The starting design is an antibody Fv that sits against a mostly helical face of its target, a DUF3861 domain-containing protein from Alphaproteobacteria. Every structure and binding outcome here is computed rather than measured.

Target sequence: MRREMMPSYSIIVTPHTPDQVPFRFEVRTHDDLKEIIGKVSAKGWFDEEETKAFCVGLKLFSGVMLKHRQHSLFAEFLAPFGAFMKTLKTWS

Starting design: VH: QVQLVQSGAEVKKPGASVKVSCKASGYTYDFLEINWVRQAPGQGLEWIGWILVELGYIKYNEKFKGRVTMTRDTSISTAYMELSRLRSDDTAVYYCATTRSWLDTALAYWGQGTLVTVSS VL: DIQMTQSPSSLSASVGDRVTITCKASQNINKHLAWFQQKPGKAPKALIYSADKLQSGVPSRFSGSGSGTDFTLTISSLQPEDFATYYCQQEDPHAVTFGQGTKLEIK

The two are predicted to dock like this:
């Protein structure tokens, strides 16, 4: 077993648009979102809200992609995404 | 905590190939990065390359390009390093190592090493 | 290629001494440097990452400093278990290089 326990999250999107209602979905992930946000925040690249949006967005997108690595949508994207992930390790 | 367990020692003749495995457990992040590093007797550490296990994205040290192949099996969190056309100066302990997370670069966790002996 | 040069190649010191080991990069690597300890027959053990950050579980007598091209590992009060070889690692996310090592012998 690679991991003993996987954290999971409920994501709630609350529109500020009149007459629109919140919607929610569940996400299972191996990552700790607070830890990720803290590490990216320390790079100083983005403001606080941008950092949260970047980290959450990155995790949600990559989680789906990793589950479906064989899908033709991702066939030519895996290598560029790997290069992007290596670039994320750079210091500002 | 994070553990990297490698396959056992190998004795090979010149011209043969060797494939070393590295099974990772206890990590709590995606995009596991496995680095391969070797150490000849009495010598320093020499980086061979890395693989992002889940993505299959690979970088080789140019010195080994053409003789080294890195692969993985994502279902068992295992990376492999195969070195072909072995020479006596390939005798070394081969290590795998990984980072604390996909945002870190220092090689925080190391496997126990695999001795590969190449002799006629 | 970024080359990493350690000094000295070896040294002898007594228990209780303050020991410094240096690592010089051939070009600016900011704070992208890690330090490792290796005992005979064992895998390397991480001590310091990002030049000056102590790895979890490592005694506080170990410290790192430096930025740019010049880096230092310090052991503030040498202990018998610190007999080992020490390596620096350049932390370039794309290609890894190591210093040639510094052998620390305890008198």
């Amino acid at each position: 077993m690679r991991r003993e326990m996987m954290p999971s999250y409920s994501i709630i999107v609350t529109p500020h648009t009149p007459d629109q209602v919140p919607f929610r979905f569940e996400v299972r992930t191996h990552d700790d979102l607070k830890e990720i946000i803290g590490k990216v925040s320390a790079k100083g690249w983005f403001d606080e809200e941008e950092t949260k949006a970047f980290c959450v967005g990155l995790k949600l997108f990559s989680g789906v992609m990793l589950k479906h690595r064989q899908h033709s949508l991702f066939a030519e994207f895996l290598a560029p995404f790997g290069a992007f992930m290596k670039t994320l390790k750079t210091w500002s | 905590q994070v553990q990297l367990v490698q396959s056992g020692a190998e004795v090979k003749k010149p011209g043969a190939s060797v494939k070393v495995s590295c099974k990772a457990s206890g990590y709590t992040y995606d995009f596991l990065e496995i680095n391969w590093v070797r150490q000849a007797p009495g010598q320093g550490l020499e980086w061979i390359g890395w693989i992002l296990v889940e993505l299959g994205y690979i970088k080789y040290n140019e010195k080994f390009k053409g003789r080294v192949t890195m692969t993985r099996d994502t279902s068992i969190s295992t990376a492999y390093m195969e070195l072909s056309r072995l020479r006596s100066d390939d005798t070394a302990v081969y290590y795998c190592a990984t980072t604390r997370s996909w945002l870190d670069t220092a090689l925080a966790y190391w496997g126990q090493g695999t001795l590969v002996t190449v002799s006629s | 290629d970024i080359q990493m040069t350690q000094s000295p190649s070896s040294l002898s010191a007594s228990v209780g001494d303050r020991v410094t080991i240096t690592c010089k990069a051939s070009q600016n690597i900011n704070k992208h440097l890690a330090w490792f300890q290796q005992k005979p027959g064992k895998a390397p053990k991480a001590l310091i990452y990002s030049a000056d950050k102590l790895q979890s579980g490592v005694p506080s007598r170990f410290s790192g400093s430096g930025s740019g091209t010049d880096f230092t590992l310090t052991i503030s009060s040498l202990q018998p278990e610190d007999f080992a070889t020490y390596y620096c690692q350049q932390e370039d996310p794309h290609a890894v290089t190591f210093g040639q090592g510094t052998k620390l012998e305890i008198k």

Numbering runs sequentially along each chain, not by an antibody scheme. Binder residues are labelled heavy or light, and the others belong to the target.

The heavy chain makes most of the interface. Heavy F31, L55, W102 and L103 cover hydrophobic target residues, including I36, L66, F81 and M85. Around them, the acidic heavy D30, E33 and D104 form salt bridges with target lysines. The light chain reaches T90 through light P93.

The first mutant, heavy E54R + light H32Q, is predicted to be less potent at binding than the starting design. In CDR-H2, heavy E54 forms a salt bridge with target R2. Arginine gives that up and, although it hydrogen bonds to the L66 backbone, puts a positive charge near R69. Light position 32 only grazes the target either way. Charge reversal is the likelier culprit, but the mutations are not tested separately.

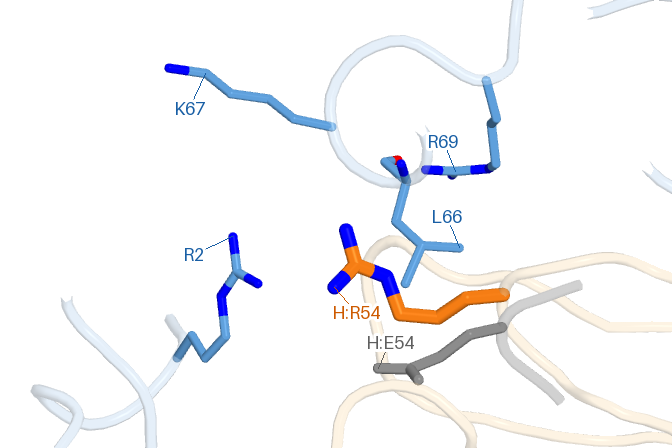
Heavy E54R near R2, L66, K67 and R69, with the old side chain gray, the new one orange and target residues blue. Dashes in these pictures mark polar contacts in a single prediction; only those that persist from model to model count as bonds in the text.

Light H94W, put simply, is expected to leave the binder sticking about as before. The CDR-L3 histidine has no lasting contact, while tryptophan reaches target A83 and K86. Elsewhere, heavy Y27 loses touch with R2, which may offset the gain. The starting design stays.

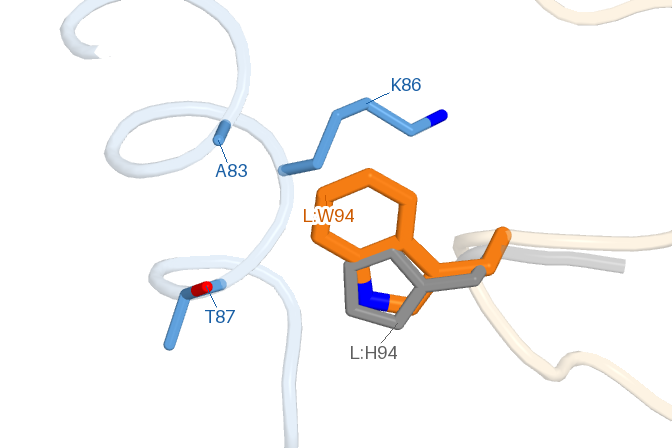
Light H94W beside target A83, K86 and T87.

For heavy D104T + heavy T105P in CDR-H3, the computed verdict is weaker binding. Threonine reduces the salt bridge with target K39 to a hydrogen bond, and that position's backbone bond to K89 disappears. Proline rests against T90, where its predecessor met K89. Either the lost charge or a stiffer loop could be responsible, and neither mutation is kept.

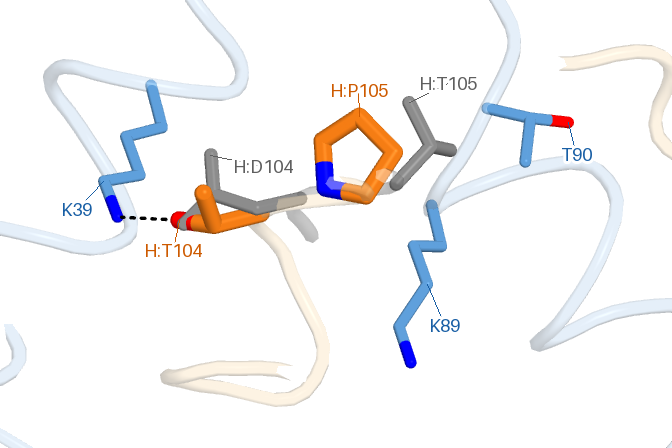
Heavy D104T + heavy T105P with target K39, K89 and T90.

Heavy T28S + heavy F31I in CDR-H1 is modelled as about equally potent with the starting design. Heavy position 28 remains at the fringe. Isoleucine keeps phenylalanine's contacts with target L66 and M85 but no longer reaches S62 or F81. New hydrogen bonds from heavy D30 to T29 and the H30 backbone may compensate. The pair is set aside.

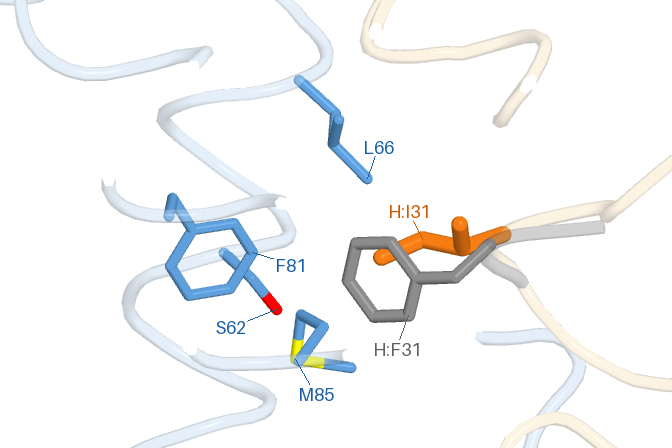
Heavy F31I among target S62, L66, F81 and M85.

Heavy L52F + light H32N is predicted to make the binder stick more tightly. In CDR-L1, where histidine only skimmed target T90 and W91, asparagine settles against T90 and hydrogen bonds to its backbone. A small amide plausibly suits the exposed backbone at a helix end. The CDR-H2 phenylalanine keeps leucine's contact with K86 but loses G82. Neither mutation can take sole credit, and both go forward in the best design so far.

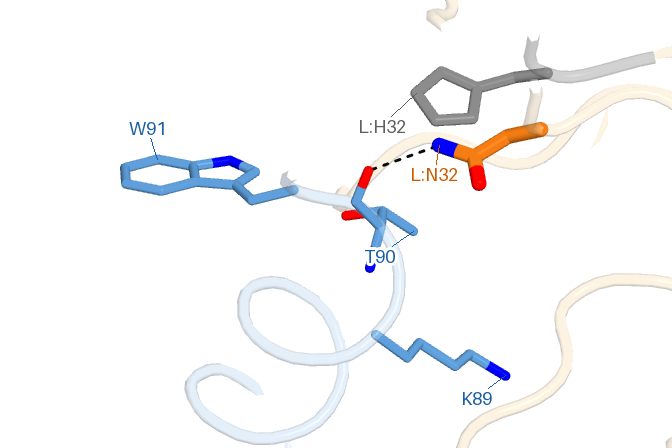
Light H32N next to target K89, T90 and W91.

With light D92S added, the predicted verdict is steady binding. Aspartate and serine alike only brush target T90, suggesting that the charge at this CDR-L3 position contributes little. The aspartate stays.

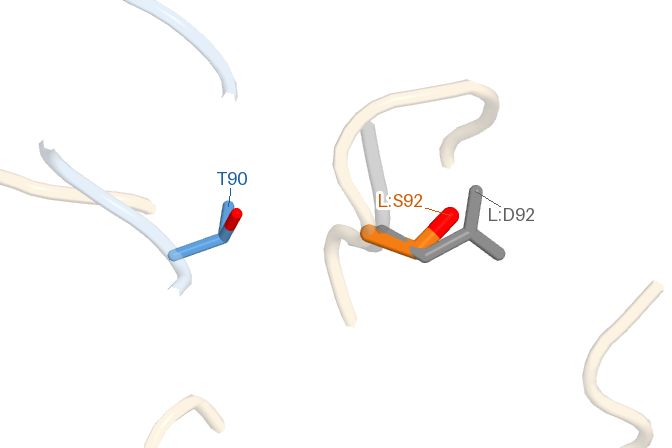
Light D92S near target T90.

Light N30P is expected to leave potency about level with the best design so far. The CDR-L1 asparagine makes glancing contact with target T90 and S92, while proline leans on S92. That is the target's last residue, and a possibly mobile chain end may offer little to grip. Proline is not adopted.

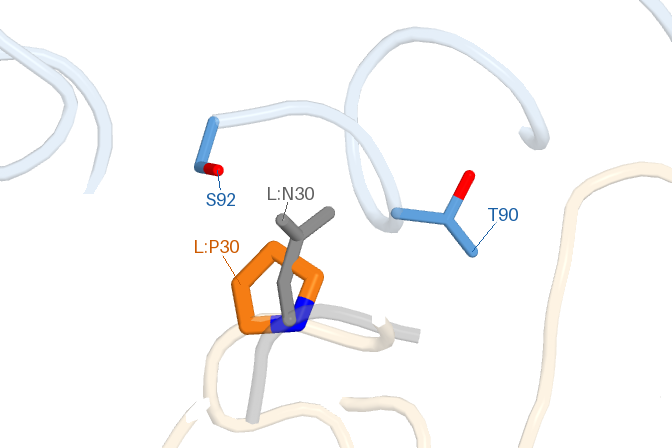
Light N30P with target T90 and S92.

Heavy G26Q + light D92E, in short, is modelled to hold the target much as before. Heavy position 26 goes from grazing target M1 to sharing a backbone hydrogen bond with it, which does not use the glutamine side chain. The longer acid at light position 92 still hardly reaches T90. Neither carries forward.

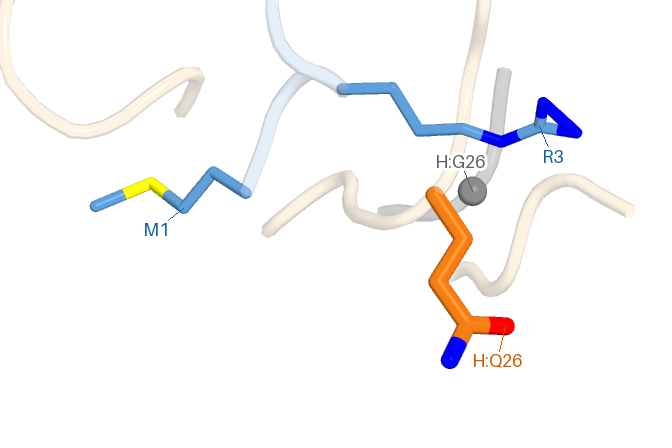
Heavy G26Q near target M1 and R3.

The computed verdict on heavy T99D is improved binding. This CDR-H3 threonine scarcely meets target K89, whereas aspartate forms a salt bridge with it. K89 gives up its bridge to light E91 and its bond to the heavy D104 backbone, so the new carboxylate is presumably a better-placed partner. Added contacts, such as heavy W102 against K59, may also help. The mutation joins heavy L52F + light H32N in the best design so far.

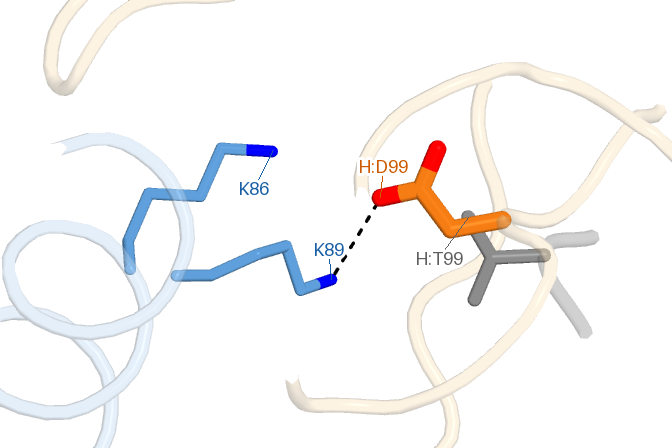
Heavy T99D with target K86 and K89.

Heavy Y57G is predicted to render the binder far less potent than that design. The CDR-H2 tyrosine lies across target A79, G82 and A83, and glycine keeps none of these contacts. Such small residues leave a flat patch on the helix, which a broad aromatic ring probably covers well. Tyrosine stays.

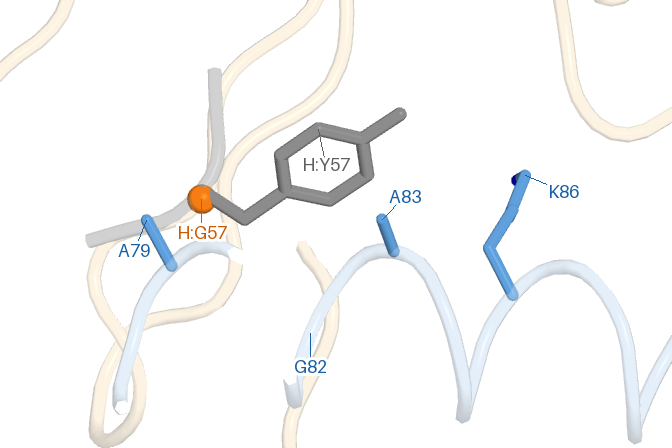
Heavy Y57G facing target A79, G82, A83 and K86.

Heavy L55T + light D92N is expected to make the binder stick less tightly. In the best design so far, heavy L55 nestles against target L78, F81 and G82. The smaller, more polar threonine loses F81, while light position 92 remains marginal. Poorer hydrophobic packing is a reasonable inference, though the pairing leaves it unproven. Both are dropped.

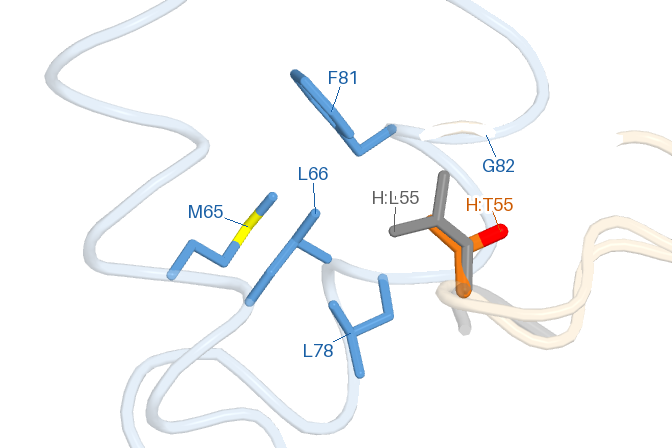
Heavy L55T among target M65, L66, L78, F81 and G82.

For heavy L55F alone, the modelled verdict is worsened binding. Phenylalanine keeps leucine's partners and adds target L66. However, heavy D30 loses L66, and heavy Y27 and heavy T28 let go of R2 and R3. The larger ring may fit at the expense of the neighbouring CDR-H1 loop, and leucine is retained.

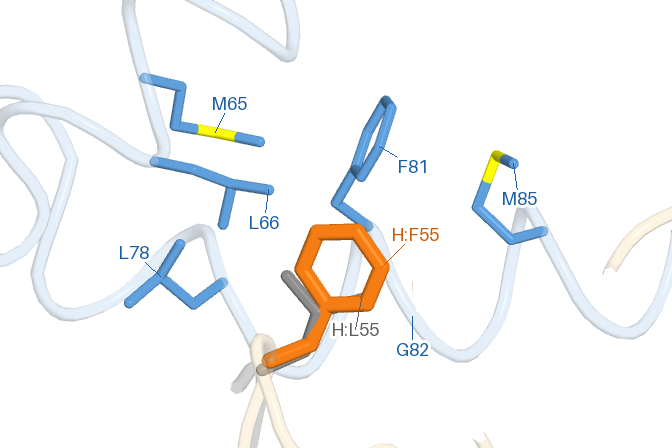
Heavy L55F among target M65, L66, L78, F81, G82 and M85.

Heavy F31L is computed to lower potency relative to the best design so far. Leucine holds on to target L66 and M85 but misses S62 and F81, which the ring reaches. Isoleucine lost the same contacts without a clear penalty, albeit alongside heavy T28S in the starting design, so that loss alone does not explain the result. Phenylalanine stays.

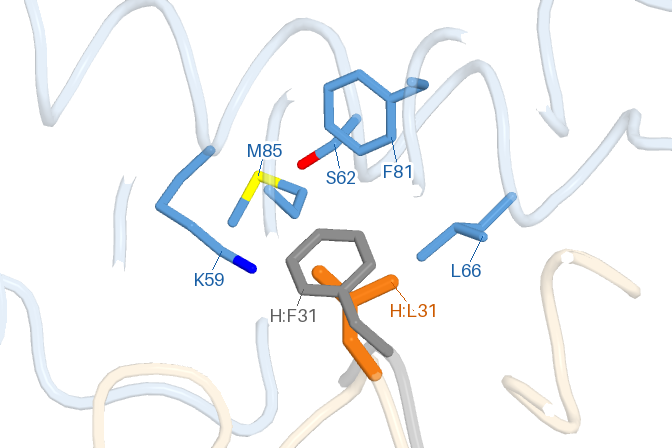
Heavy F31L with target K59, S62, L66, F81 and M85.

Put simply, heavy T105V leaves the predicted grip about unchanged. Threonine sits against target K89 and T90, while the similarly shaped but nonpolar valine only skims K89. That lysine also trades its salt bridge with heavy E33 for one with light E91, so the changes may cancel. Valine is not kept.

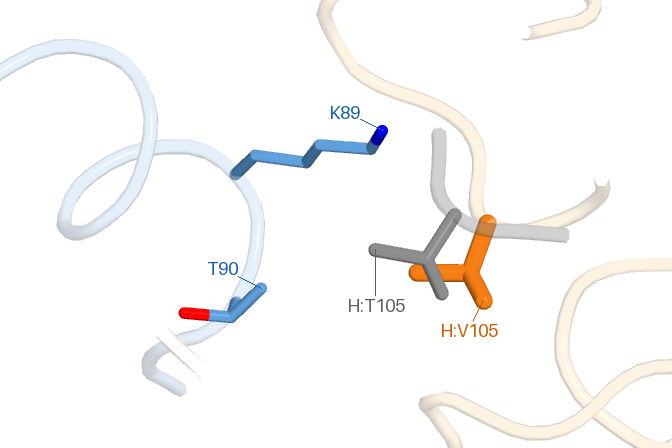
Heavy T105V beside target K89 and T90.

Heavy L55F + heavy T105P draws a verdict of weaker predicted binding. Phenylalanine gains target L66 and M85 but leaves L78, and proline keeps K89 but loses T90. The CDR-H1 contacts lost with heavy L55F alone vanish again, which points to the ring and leaves proline's role unclear. The pair is discarded.

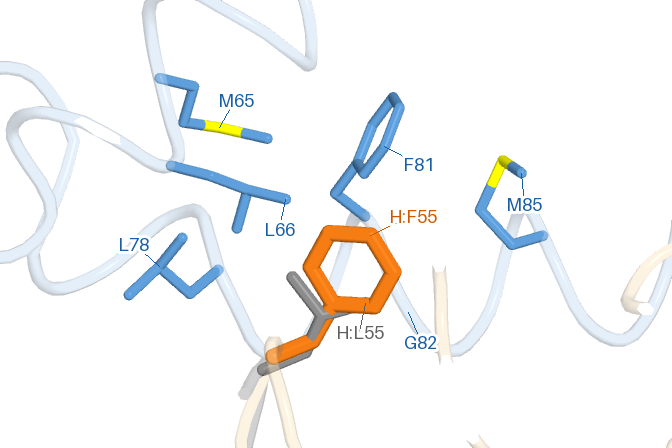
Heavy L55F in the double mutant, with target M65, L66, L78, F81, G82 and M85.

Heavy G26D + heavy S101Y is expected to be about as potent as the best design so far. Heavy position 26 stays peripheral. In CDR-H3, where serine had only faint contacts, tyrosine hydrogen bonds to target D31 and lies along K39. Losses elsewhere, including heavy L103 against V40, may balance those gains. Neither mutation is taken up.

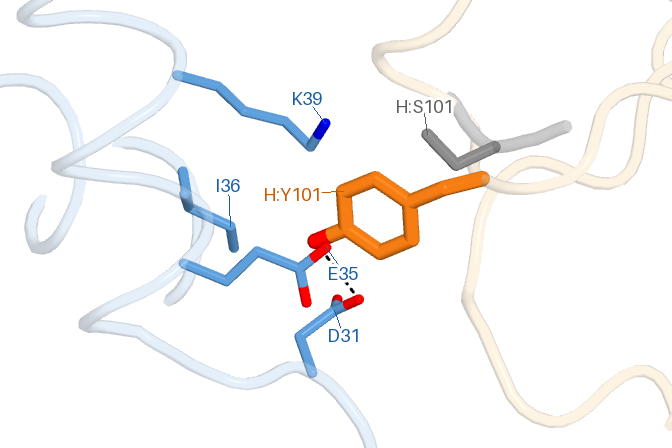
Heavy S101Y near target D31, E35, I36 and K39.

Heavy L103R is predicted to loosen the binder's hold. This CDR-H3 leucine tucks among target I36, K39, V40 and L88. Arginine finds a salt bridge with E35 but keeps only K39 of the old partners. The new charge pair apparently cannot repay the lost hydrophobic packing, and leucine remains.

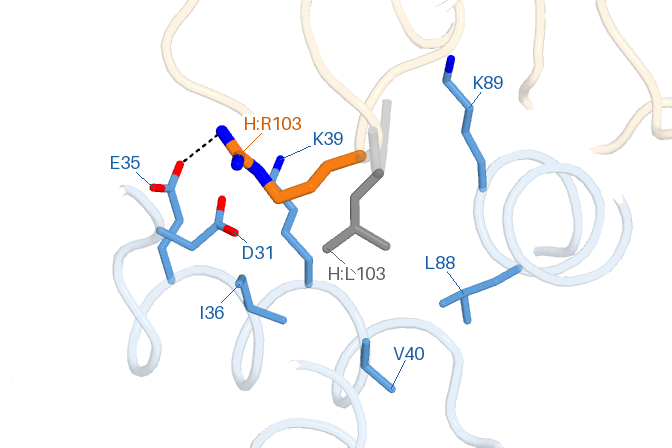
Heavy L103R with target D31, E35, I36, K39, V40, L88 and K89.

For heavy Y27F + heavy D104N, the computed verdict is worsened binding. Without its hydroxyl, the CDR-H1 ring no longer stays against target R2. Asparagine turns the K39 salt bridge into a hydrogen bond, although its backbone bonds to K89. This echoes the mutant containing heavy D104T and suggests that the charge matters, but neither mutant isolates it. Both mutations are left behind.

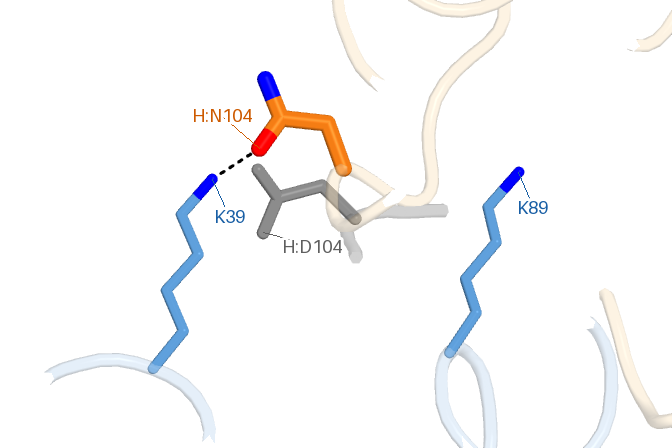
Heavy D104N with target K39 and K89.

The best design overall carries heavy L52F + heavy T99D + light H32N. It is predicted to bind far better than the starting design, with moderate confidence in the modelled interface.

Final design: VH: QVQLVQSGAEVKKPGASVKVSCKASGYTYDFLEINWVRQAPGQGLEWIGWIFVELGYIKYNEKFKGRVTMTRDTSISTAYMELSRLRSDDTAVYYCATDRSWLDTALAYWGQGTLVTVSS VL: DIQMTQSPSSLSASVGDRVTITCKASQNINKNLAWFQQKPGKAPKALIYSADKLQSGVPSRFSGSGSGTDFTLTISSLQPEDFATYYCQQEDPHAVTFGQGTKLEIK

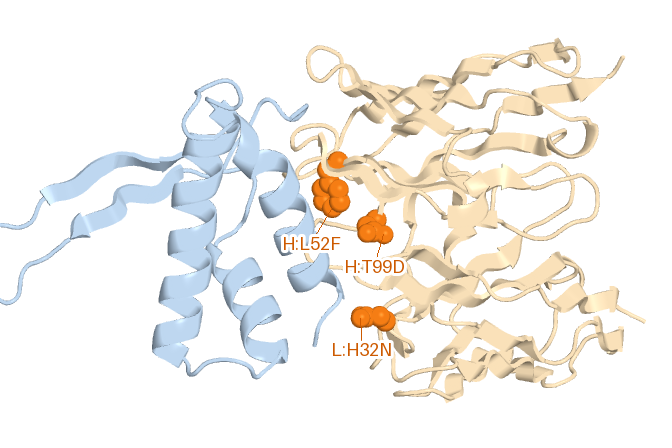
The final complex, with the target pale blue, the binder pale orange and the side chains that differ from the start as orange spheres.

Against this target, the predictions favor a closely fitted hydrophobic centre. That means a broad side chain like heavy Y57 over target A79, G82 and A83, and a leucine at heavy 103 against I36, V40 and L88. At heavy 55, leucine appears to be the size that suits L78 and F81. Heavy F31 is preferred to leucine beside L66 and M85, and heavy W102 is well embedded, though never mutated.

Around that centre, they favor acids facing the target's lysines. The clearest case is heavy D99 at K89, with less direct support for heavy D104 at K39, while the untested heavy D30 and heavy E33 bridge to K59 and K86 respectively. Light N32 at the T90 backbone and heavy F52 against K86 are favored as a pair.

The predictions discourage stripping the ring from heavy 57, enlarging heavy 55 or putting arginine at heavy 103. With less certainty, they also warn against shrinking heavy 55, reversing the charge at heavy 54 or neutralizing heavy 104. Extra contacts with the target's chain ends bring little computed benefit, so the priority is to keep the hydrophobic patches covered and the lysines paired.